This target is TsaE from a Gammaproteobacteria bacterium, a protein that helps bacteria make the threonylcarbamoyladenosine modification on tRNA; the chain shown may be only one of its domains. The structures and outcomes below are all computed, not measured: plausible, but unconfirmed by experiment.

Target sequence: MRFELADEADTLNLGRAFGERWRRGGIITLAGDLGSGKTTFCRGLLRSLGWEGHVKSPTFTLVEPYEDSRLVLPVYHFDLYRLEHPEELEYSGAMDYFEDTTLCLIEWPENGQDFLPTADFAVTLSVVRRGRVAEVEPGSSDAAAVLAAL

The binder is a 70-residue minibinder, and its interface comes from two helices.

Starting binder sequence: MLSAAELEAEIERKRKFFFRFYDRQLRRLQEEFEENGVSPEERRRRLAQFDKKFDINLRRLLRRVRRANQ

Structure prediction before any mutation:
């Protein structure tokens, strides 16, 4: 499914819409070049789940946990940009977060290859002449139903 | 199932790549300390957490390699 995003607010609101409709565990991958809006999408989604703080991509730390009791559920925000080999996910212990009771938001998923589970939503963000485009592929029947209702 | 010699070679290969990863992570952590002016007390606390994570994840890695051979 294709979403046209005129500005940053549209990217933020798309993330919010996903978090309003997907309030359970799973995997959301966010592909796209630097500046395509991956972290802005994550920020919108986290806000809709109850996070009121700052959201910055964990480029150096690999994963940022959001485990506040006020959140709908635990969220783990990954940035795989600096991953040199996919198996480093295993070495870091980050694969322990891939559980059905937690939501994982994964930037630069291409660097994780076969060490990542199948995504419930595979989001690709692209910069275009007048803003951005999000292309979203569902990875399950439940994800497809949510996407169709957006 | 790997032979004993093959298993030890696989363990050594995994250890080598594991150490390379954690050495890189340590360098990045120290760069963050310099860039952000992290206090000596906070550096000690975060380095202790880093060392604990290193030890835990190394033991888990080696356990997984041995279990996969059974």
């Amino acid at each position: 499914m294709r979403f046209e995003l005129a500005d940053e607010a549209d990217t933020l609101n798309l993330g919010r819409a996903f978090g309003e409709r997907w309030r359970r565990g799973g995997i959301i991958t966010l592909a796209g070049d630097l500046g395509s809006g991956k972290t802005t999408f994550c920020r919108g989604l986290l806000r809709s789940l109850g996070w009121e703080g700052h959201v910055k991509s964990p480029t150096f730390t690999l994963v940022e946990p959001y485990e506040d009791s006020r959140l709908v559920l635990p969220v783990y925000h990954f940035d795989l940009y600096r991953l040199e080999h996919p198996e480093e996910l295993e070495y870091s212990g980050a694969m322990d977060y891939f559980e059905d009771t937690t939501l994982c938001l994964i930037e630069w998923p291409e660097n994780g290859q076969d060490f990542l589970p199948t995504a419930d939503f595979a989001v690709t963000l692209s910069v275009v002449r007048r803003g951005r485009v999000a292309e979203v592929e569902p990875g399950s029947s439940d994800a497809a139903a949510v996407l169709a209702a957006l | 199932m790997l032979s004993a010699a093959e298993l030890e070679a696989e363990i050594e290969r995994k250890r080598k790549f594991f150490f390379r990863f954690y050495d890189r992570q340590l360098r990045r952590l120290q760069e963050e300390f310099e860039e952000n002016g992290v206090s000596p007390e906070e550096r000690r606390r975060r380095l202790a957490q880093f060392d604990k994570k290193f030890d835990i994840n190394l033991r888990r890695l080696l356990r997984r390699v041995r279990r996969a051979n059974q």

The site on the target mixes charge and grease. Acidic residues (Glu84, Glu88, Glu90, Asp96, Glu99) lie near the aromatic Tyr91 and Tyr97, while Phe60, Leu62 and the basic Arg82 form another patch. In the starting model, the binder's Phe17, Phe18, Phe21 and Tyr22 on helix 1 and Leu61 on helix 2 lie against Tyr91. The binder's Arg24, Arg60 and Arg64 pair with acids, while its Arg28 sits close to Arg82, a like charge.

The starting design is the first baseline. A candidate replaces it only by ranking better; otherwise the baseline stays.

What does the double substitution R60Y/L61K do on helix 2?
Prediction: This candidate ranks far worse. In the baseline, Arg60 forms a salt bridge with the target's Asp96, and Leu61 packs against Glu90 and Tyr91. The model cannot place the variant reliably, so its new contacts are unknown. One inference is that Tyr60 gives up a charge that suits Asp96; the two effects are not separated.

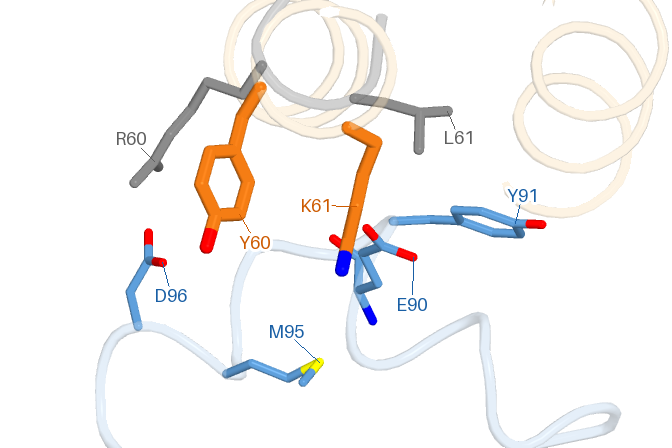
R60Y/L61K in orange over the old side chains in gray, laid onto the earlier pose, with the target's Glu90, Tyr91, Met95 and Asp96 in blue. The close-ups each come from a single predicted structure, whose polar contacts are dashed; some don't hold up in repeat predictions, and the text doesn't count them.

How does F21L, on helix 1, compare?
Prediction: Binding is predicted to weaken greatly. Phe21 packs on the target's Glu88, Tyr91 and Ser92; Leu21 has no dependable modelled position. Leucine is smaller and not aromatic, which may suit Tyr91 less well in this baseline.

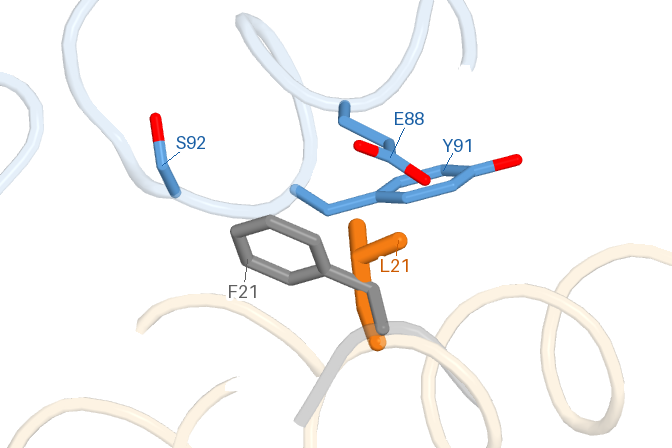
F21L laid onto the earlier pose, near the target's Glu88, Tyr91 and Ser92.

And R64Y, on helix 2?
Prediction: It ranks worse. Arg64 bridges to two target acids, Glu90 and Asp96. Tyrosine carries no positive charge to offer them, a likely cost here, though the variant's own contacts cannot be read with confidence.

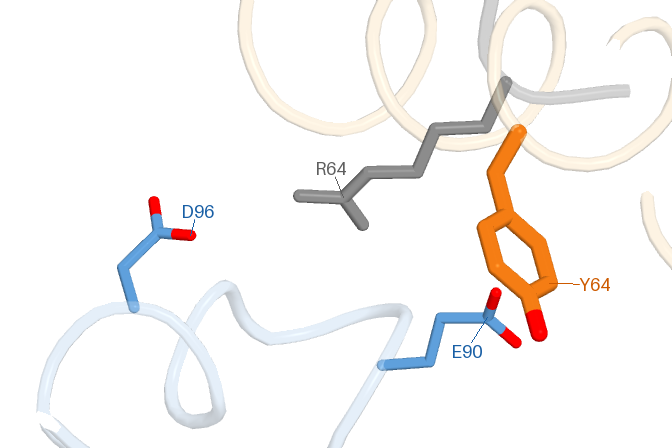
R64Y beside the target's Glu90 and Asp96.

What if helix 1 takes F18M?
Prediction: The candidate is predicted to weaken binding. Phe18 packs on the target's Tyr91, and the model leaves Met18 without a trustworthy placement. Perhaps an aromatic ring suits this aromatic neighbor better than a flexible thioether chain.

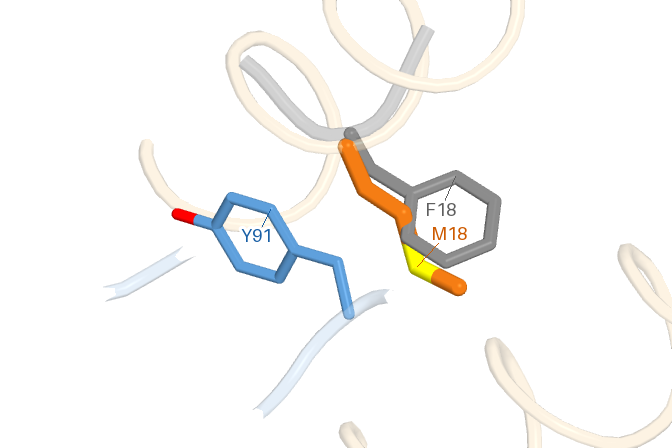
F18M next to the target's Tyr91.

What follows from F21M/R24K/R28Q, all on helix 1?
Prediction: Far worse than the baseline. Phe21 covers Glu88, Tyr91 and Ser92; Arg24 pairs with Glu84 and Glu88; Arg28 lies against the like-charged Arg82. R28Q removes that clash of charges and R24K keeps a positive charge, so the loss of Phe21 is a reasonable suspect, but no confident structure supports this and the trio is not separated.

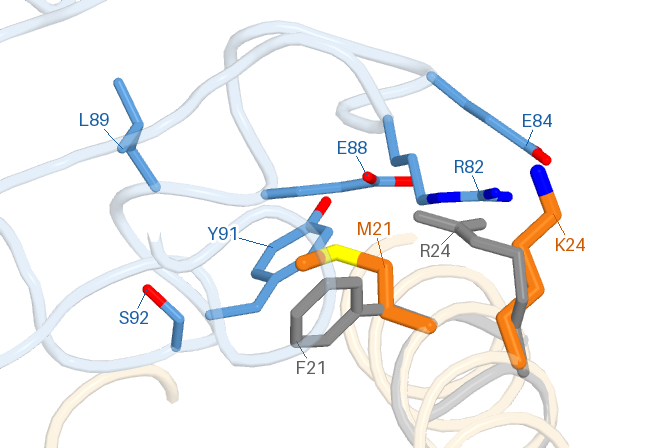
F21M/R24K laid onto the earlier pose, with the target's Arg82, Glu84, Glu88, Leu89, Tyr91 and Ser92.

Does K14Y/F21I/R28Q, again on helix 1, fare differently?
Prediction: No, it also ranks far worse. Lys14 makes only slight contact with the target's Glu90 and Tyr91 in the baseline, whereas Phe21 packs on Glu88, Tyr91 and Ser92, and Arg28 on Arg82. Isoleucine, like methionine, lacks an aromatic ring at position 21, but the modelled pose is too uncertain to assign blame.

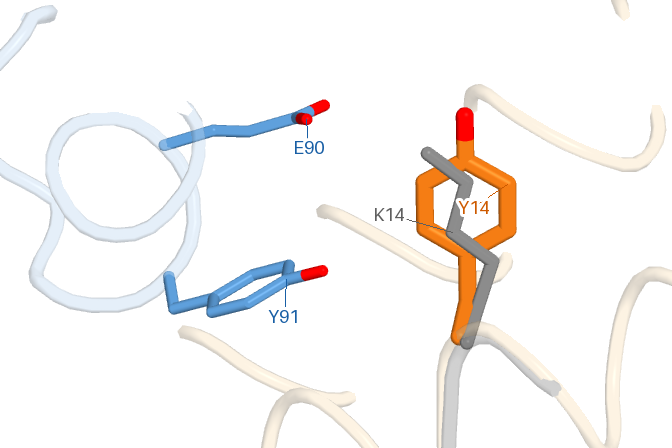
K14Y laid onto the earlier pose, near the target's Glu90 and Tyr91.

What does F18L do on helix 1?
Prediction: It is predicted to weaken binding by a large margin. Phe18's packing on the target's Tyr91 is again what is at stake, and Leu18 cannot be placed with confidence. As with F18M, losing the aromatic ring is the likely reason.

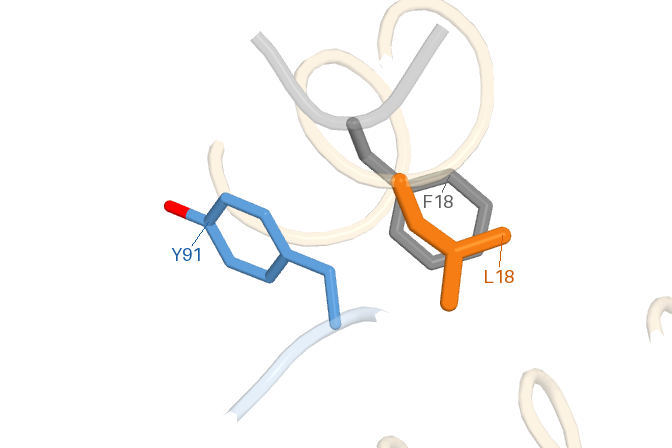
F18L beside the target's Tyr91.

How does F17V/Y22L rank, with both changes on helix 1?
Prediction: Worse than the baseline. Val17 keeps Phe17's contact with the target's Tyr91 and adds His85, but Leu22 holds no steady contact. Tyr22 had packed on Tyr91 and hydrogen-bonded to its backbone. Elsewhere, Arg13 and Lys14 gain salt bridges with Glu87, while Arg28 leaves Arg82 and Arg64 loses Asp96. Leucine cannot replace the side-chain hydrogen bond, a plausible part of the cost.

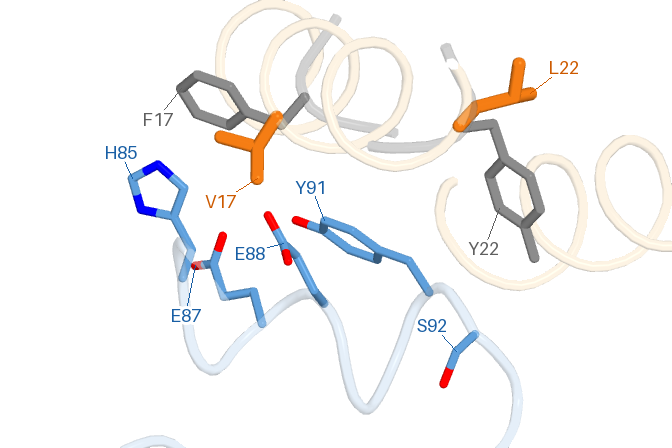
F17V/Y22L with the target's His85, Glu87, Glu88, Tyr91 and Ser92.

What about F17G/R28D on helix 1?
Prediction: This candidate ranks far better and becomes the new baseline, carrying both substitutions. Gly17 nearly loses touch with the target's Tyr91, where Phe17 had packed. Asp28 now forms a salt bridge with Arg82, which Arg28 had faced with a like charge, and also packs on Phe60. Arg13 and Lys14 gain salt bridges with Glu87. Opposite charges at position 28 fit the gain, though neither substitution is tested alone.

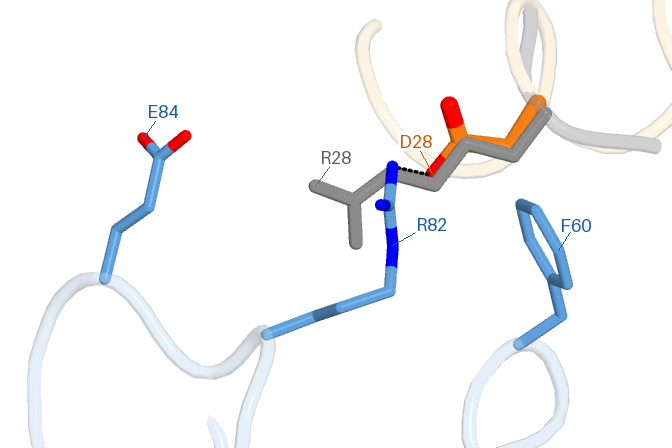
R28D beside the target's Phe60, Arg82 and Glu84.

On this baseline, what happens with F18W/F21L on helix 1 and N57Q on helix 2?
Prediction: It ranks far worse. Trp18 only grazes the target's Tyr91, and Leu21 keeps Glu88 and Ser92 but loses Tyr91. Asn57's hydrogen bond to the backbone of Ser92 gives way to one from Gln57 to the backbone of Thr61, plus packing on Val63. The pose shifts: Arg24, Asp28 and Leu29 gain contacts around Arg82 and Phe60, but Arg13 and Lys14 lose Glu87, and Tyr22 loses its hydrogen bond. Thinner cover over Tyr91 may outweigh the gains; the three changes stay entangled.

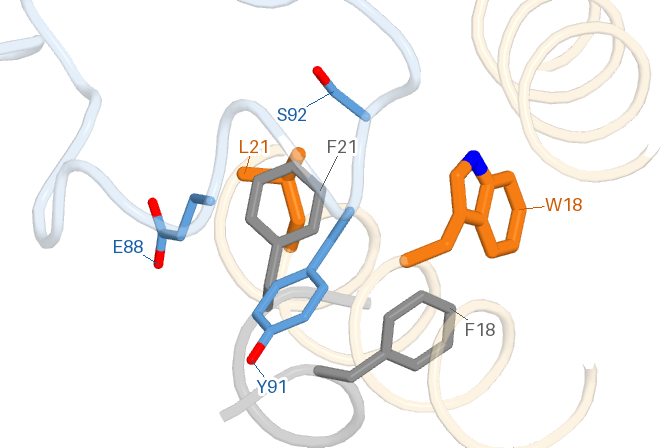
F18W/F21L near the target's Glu88, Tyr91 and Ser92.

How does F18M/F21V on helix 1 with L61M on helix 2 compare?
Prediction: Binding is predicted to weaken greatly. All three original residues pack on the target's Tyr91, with Phe21 also reaching Glu88 and Ser92, and Leu61 reaching Glu90. The replacements have no reliable pose. Two aromatic rings vanish at once, a likely but unisolated cause.

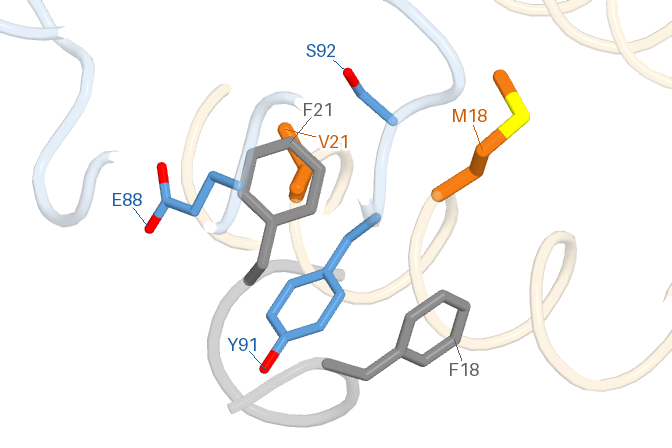
F18M/F21V with the target's Glu88, Tyr91 and Ser92.

What does G17K/F21L on helix 1 with R64Y on helix 2 do?
Prediction: It ranks better, and all three substitutions enter the new baseline. Lys17 packs on the target's Tyr91, which Gly17 hardly met. Leu21 keeps only Ser92 of Phe21's contacts, and Tyr64 trades Arg64's salt bridge with Asp96 for packing on Met95 and Asp96. In a shifted pose, Phe18 moves from Tyr91 to Ser92, Arg24 hydrogen-bonds to the backbone of Arg82, and Asp28 packs on Arg82; Arg13 and Lys14 lose Glu87. F21L and R64Y each ranked lower alone on the starting design, so their value seems to depend on context. Which change helps here is unresolved.

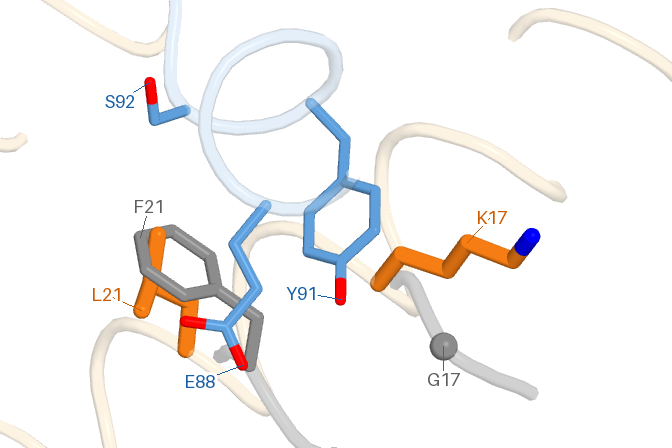
G17K/F21L near the target's Glu88, Tyr91 and Ser92.

What is the effect of K14N on helix 1?
Prediction: Far worse. Lys14 packs on the target's Tyr91 in this baseline, while Asn14 cannot be placed with confidence. Asparagine is shorter, so it may not cover the ring as well.

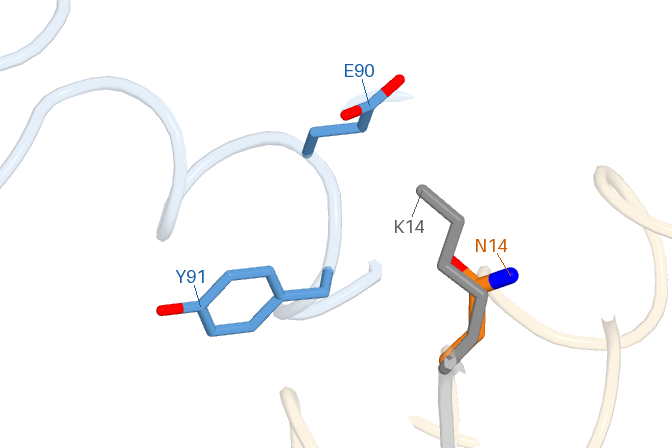
K14N laid onto the earlier pose, near the target's Glu90 and Tyr91.

And R24K on helix 1 with R60L/R63Y on helix 2?
Prediction: The trio is predicted to weaken binding strongly. Arg24 pairs with the target's Glu84 and Glu88 and hydrogen-bonds to the backbone of Arg82. Arg60 bridges to Asp96 and packs on Tyr97; Arg63 bridges to Asp96 and Glu99. Removing two positive charges beside these acids is a likely cost, though the variant's pose is unclear and the shares are unknown.

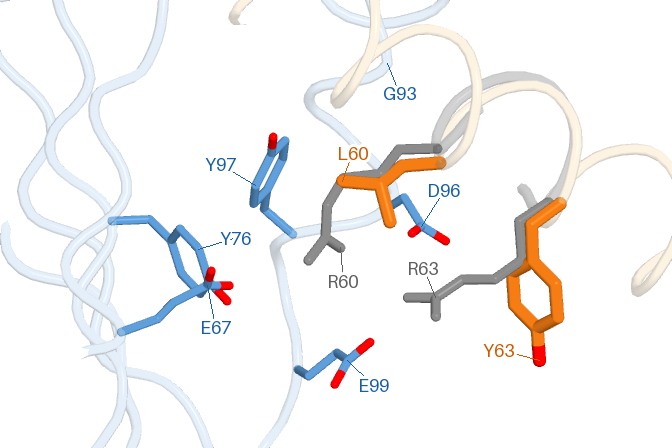
R60L/R63Y laid onto the earlier pose, with the target's Glu67, Tyr76, Gly93, Asp96, Tyr97 and Glu99.

What do Q25F/E32L do, both on helix 1?
Prediction: They rank far worse together. Gln25 scarcely meets the target's Phe60, and Glu32 packs on it. With no dependable pose for the variant, the contacts do not explain the drop.

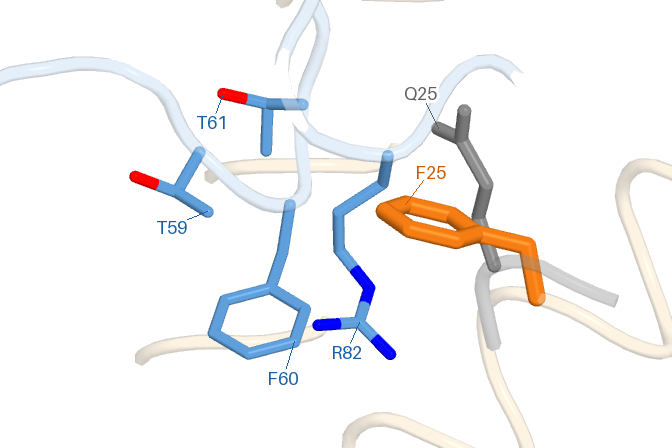
Q25F laid onto the earlier pose, near the target's Thr59, Phe60, Thr61 and Arg82.

How does Q25L fare by itself?
Prediction: It ranks better and joins the baseline. Where Gln25 had little to hold, Leu25 packs on the target's Leu62 and Arg82. A nonpolar side chain plausibly suits Leu62 better than a polar one.

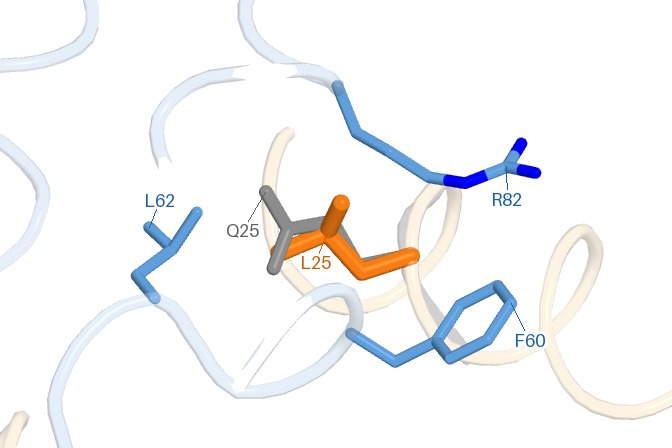
Q25L beside the target's Phe60, Leu62 and Arg82.

What changes with K53R/R67H on helix 2?
Prediction: Almost nothing; the candidate ranks about level, and the baseline stays. Arg53 keeps the target's Thr61 and adds Pro65 but drops Lys53's salt bridge with Glu64. His67 loses Arg67's salt bridges with Asp96 and Glu99, and Tyr22 gains Leu62. Arg63 also pairs with both of those acids, which may soften the loss.

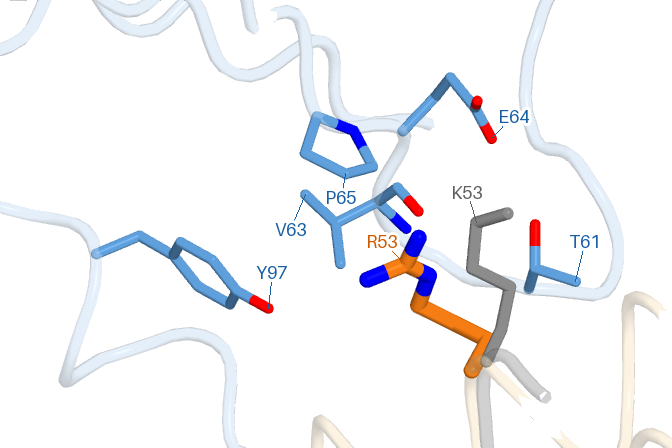
K53R with the target's Thr61, Val63, Glu64, Pro65 and Tyr97.

Finally, what of K14M/L29Q on helix 1 with K53T on helix 2?
Prediction: Again about level, so the baseline is kept. Met14 loses Lys14's salt bridge with the target's Glu90 but packs on Glu90 and Tyr91. Gln29 still packs on Phe60, and Thr53 on Thr61, without the bridge to Glu64. Phe50, Arg60 and Tyr64 gain contacts, while Asn57 loses its hydrogen bond to the backbone of Thr61. Gains and losses may roughly cancel.

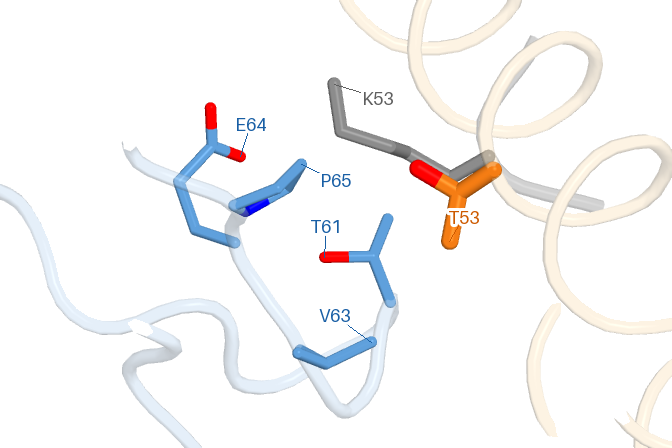
K53T with the target's Thr61, Val63, Glu64 and Pro65.

The overall best is therefore the baseline that Q25L completed, carrying F17K/F21L/Q25L/R28D/R64Y relative to the start. It ranks far better than the starting design, and its modelled interface is confident.

Final binder sequence: MLSAAELEAEIERKRKKFFRLYDRLLRDLQEEFEENGVSPEERRRRLAQFDKKFDINLRRLLRYVRRANQ

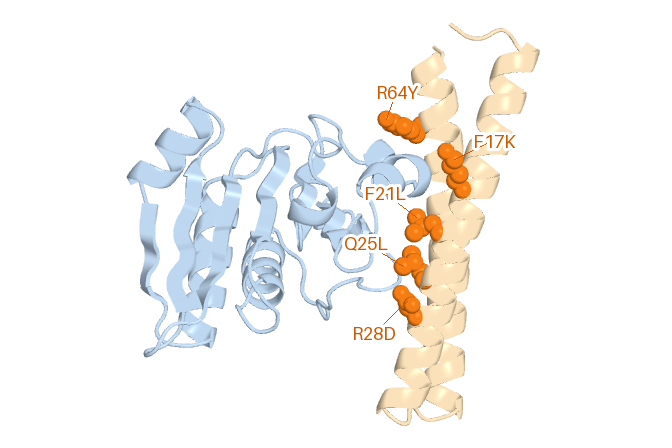
The whole final complex, with the target in pale blue, the binder in pale orange, and the side chains that differ from the start as orange spheres.

What does this target want from a binder? The predictions favor matching each patch in kind. Facing Arg82 and Phe60, they favor an acid at position 28, not a like charge, with the caveat that R28D arrived together with F17G. Beside Leu62, they favor leucine at 25, the clearest single gain.

Around Tyr91 and Ser92, they favor keeping Phe18, since methionine and leucine both rank lower there. Position 14 seems to want reach: asparagine ranks far worse, while methionine is tolerated within a trio. Position 21 depends on context, with phenylalanine favored at the start and leucine accepted later alongside Lys17 and Tyr64. Position 64 likewise shifts from arginine to tyrosine.

Against Glu84, Glu88, Asp96 and Glu99, the final model relies on arginines at 24, 60 and 63. Replacing them is best avoided, though they were only changed in groups. Positions 53 and 67 look more forgiving, since losing their salt bridges left the predicted ranking about level.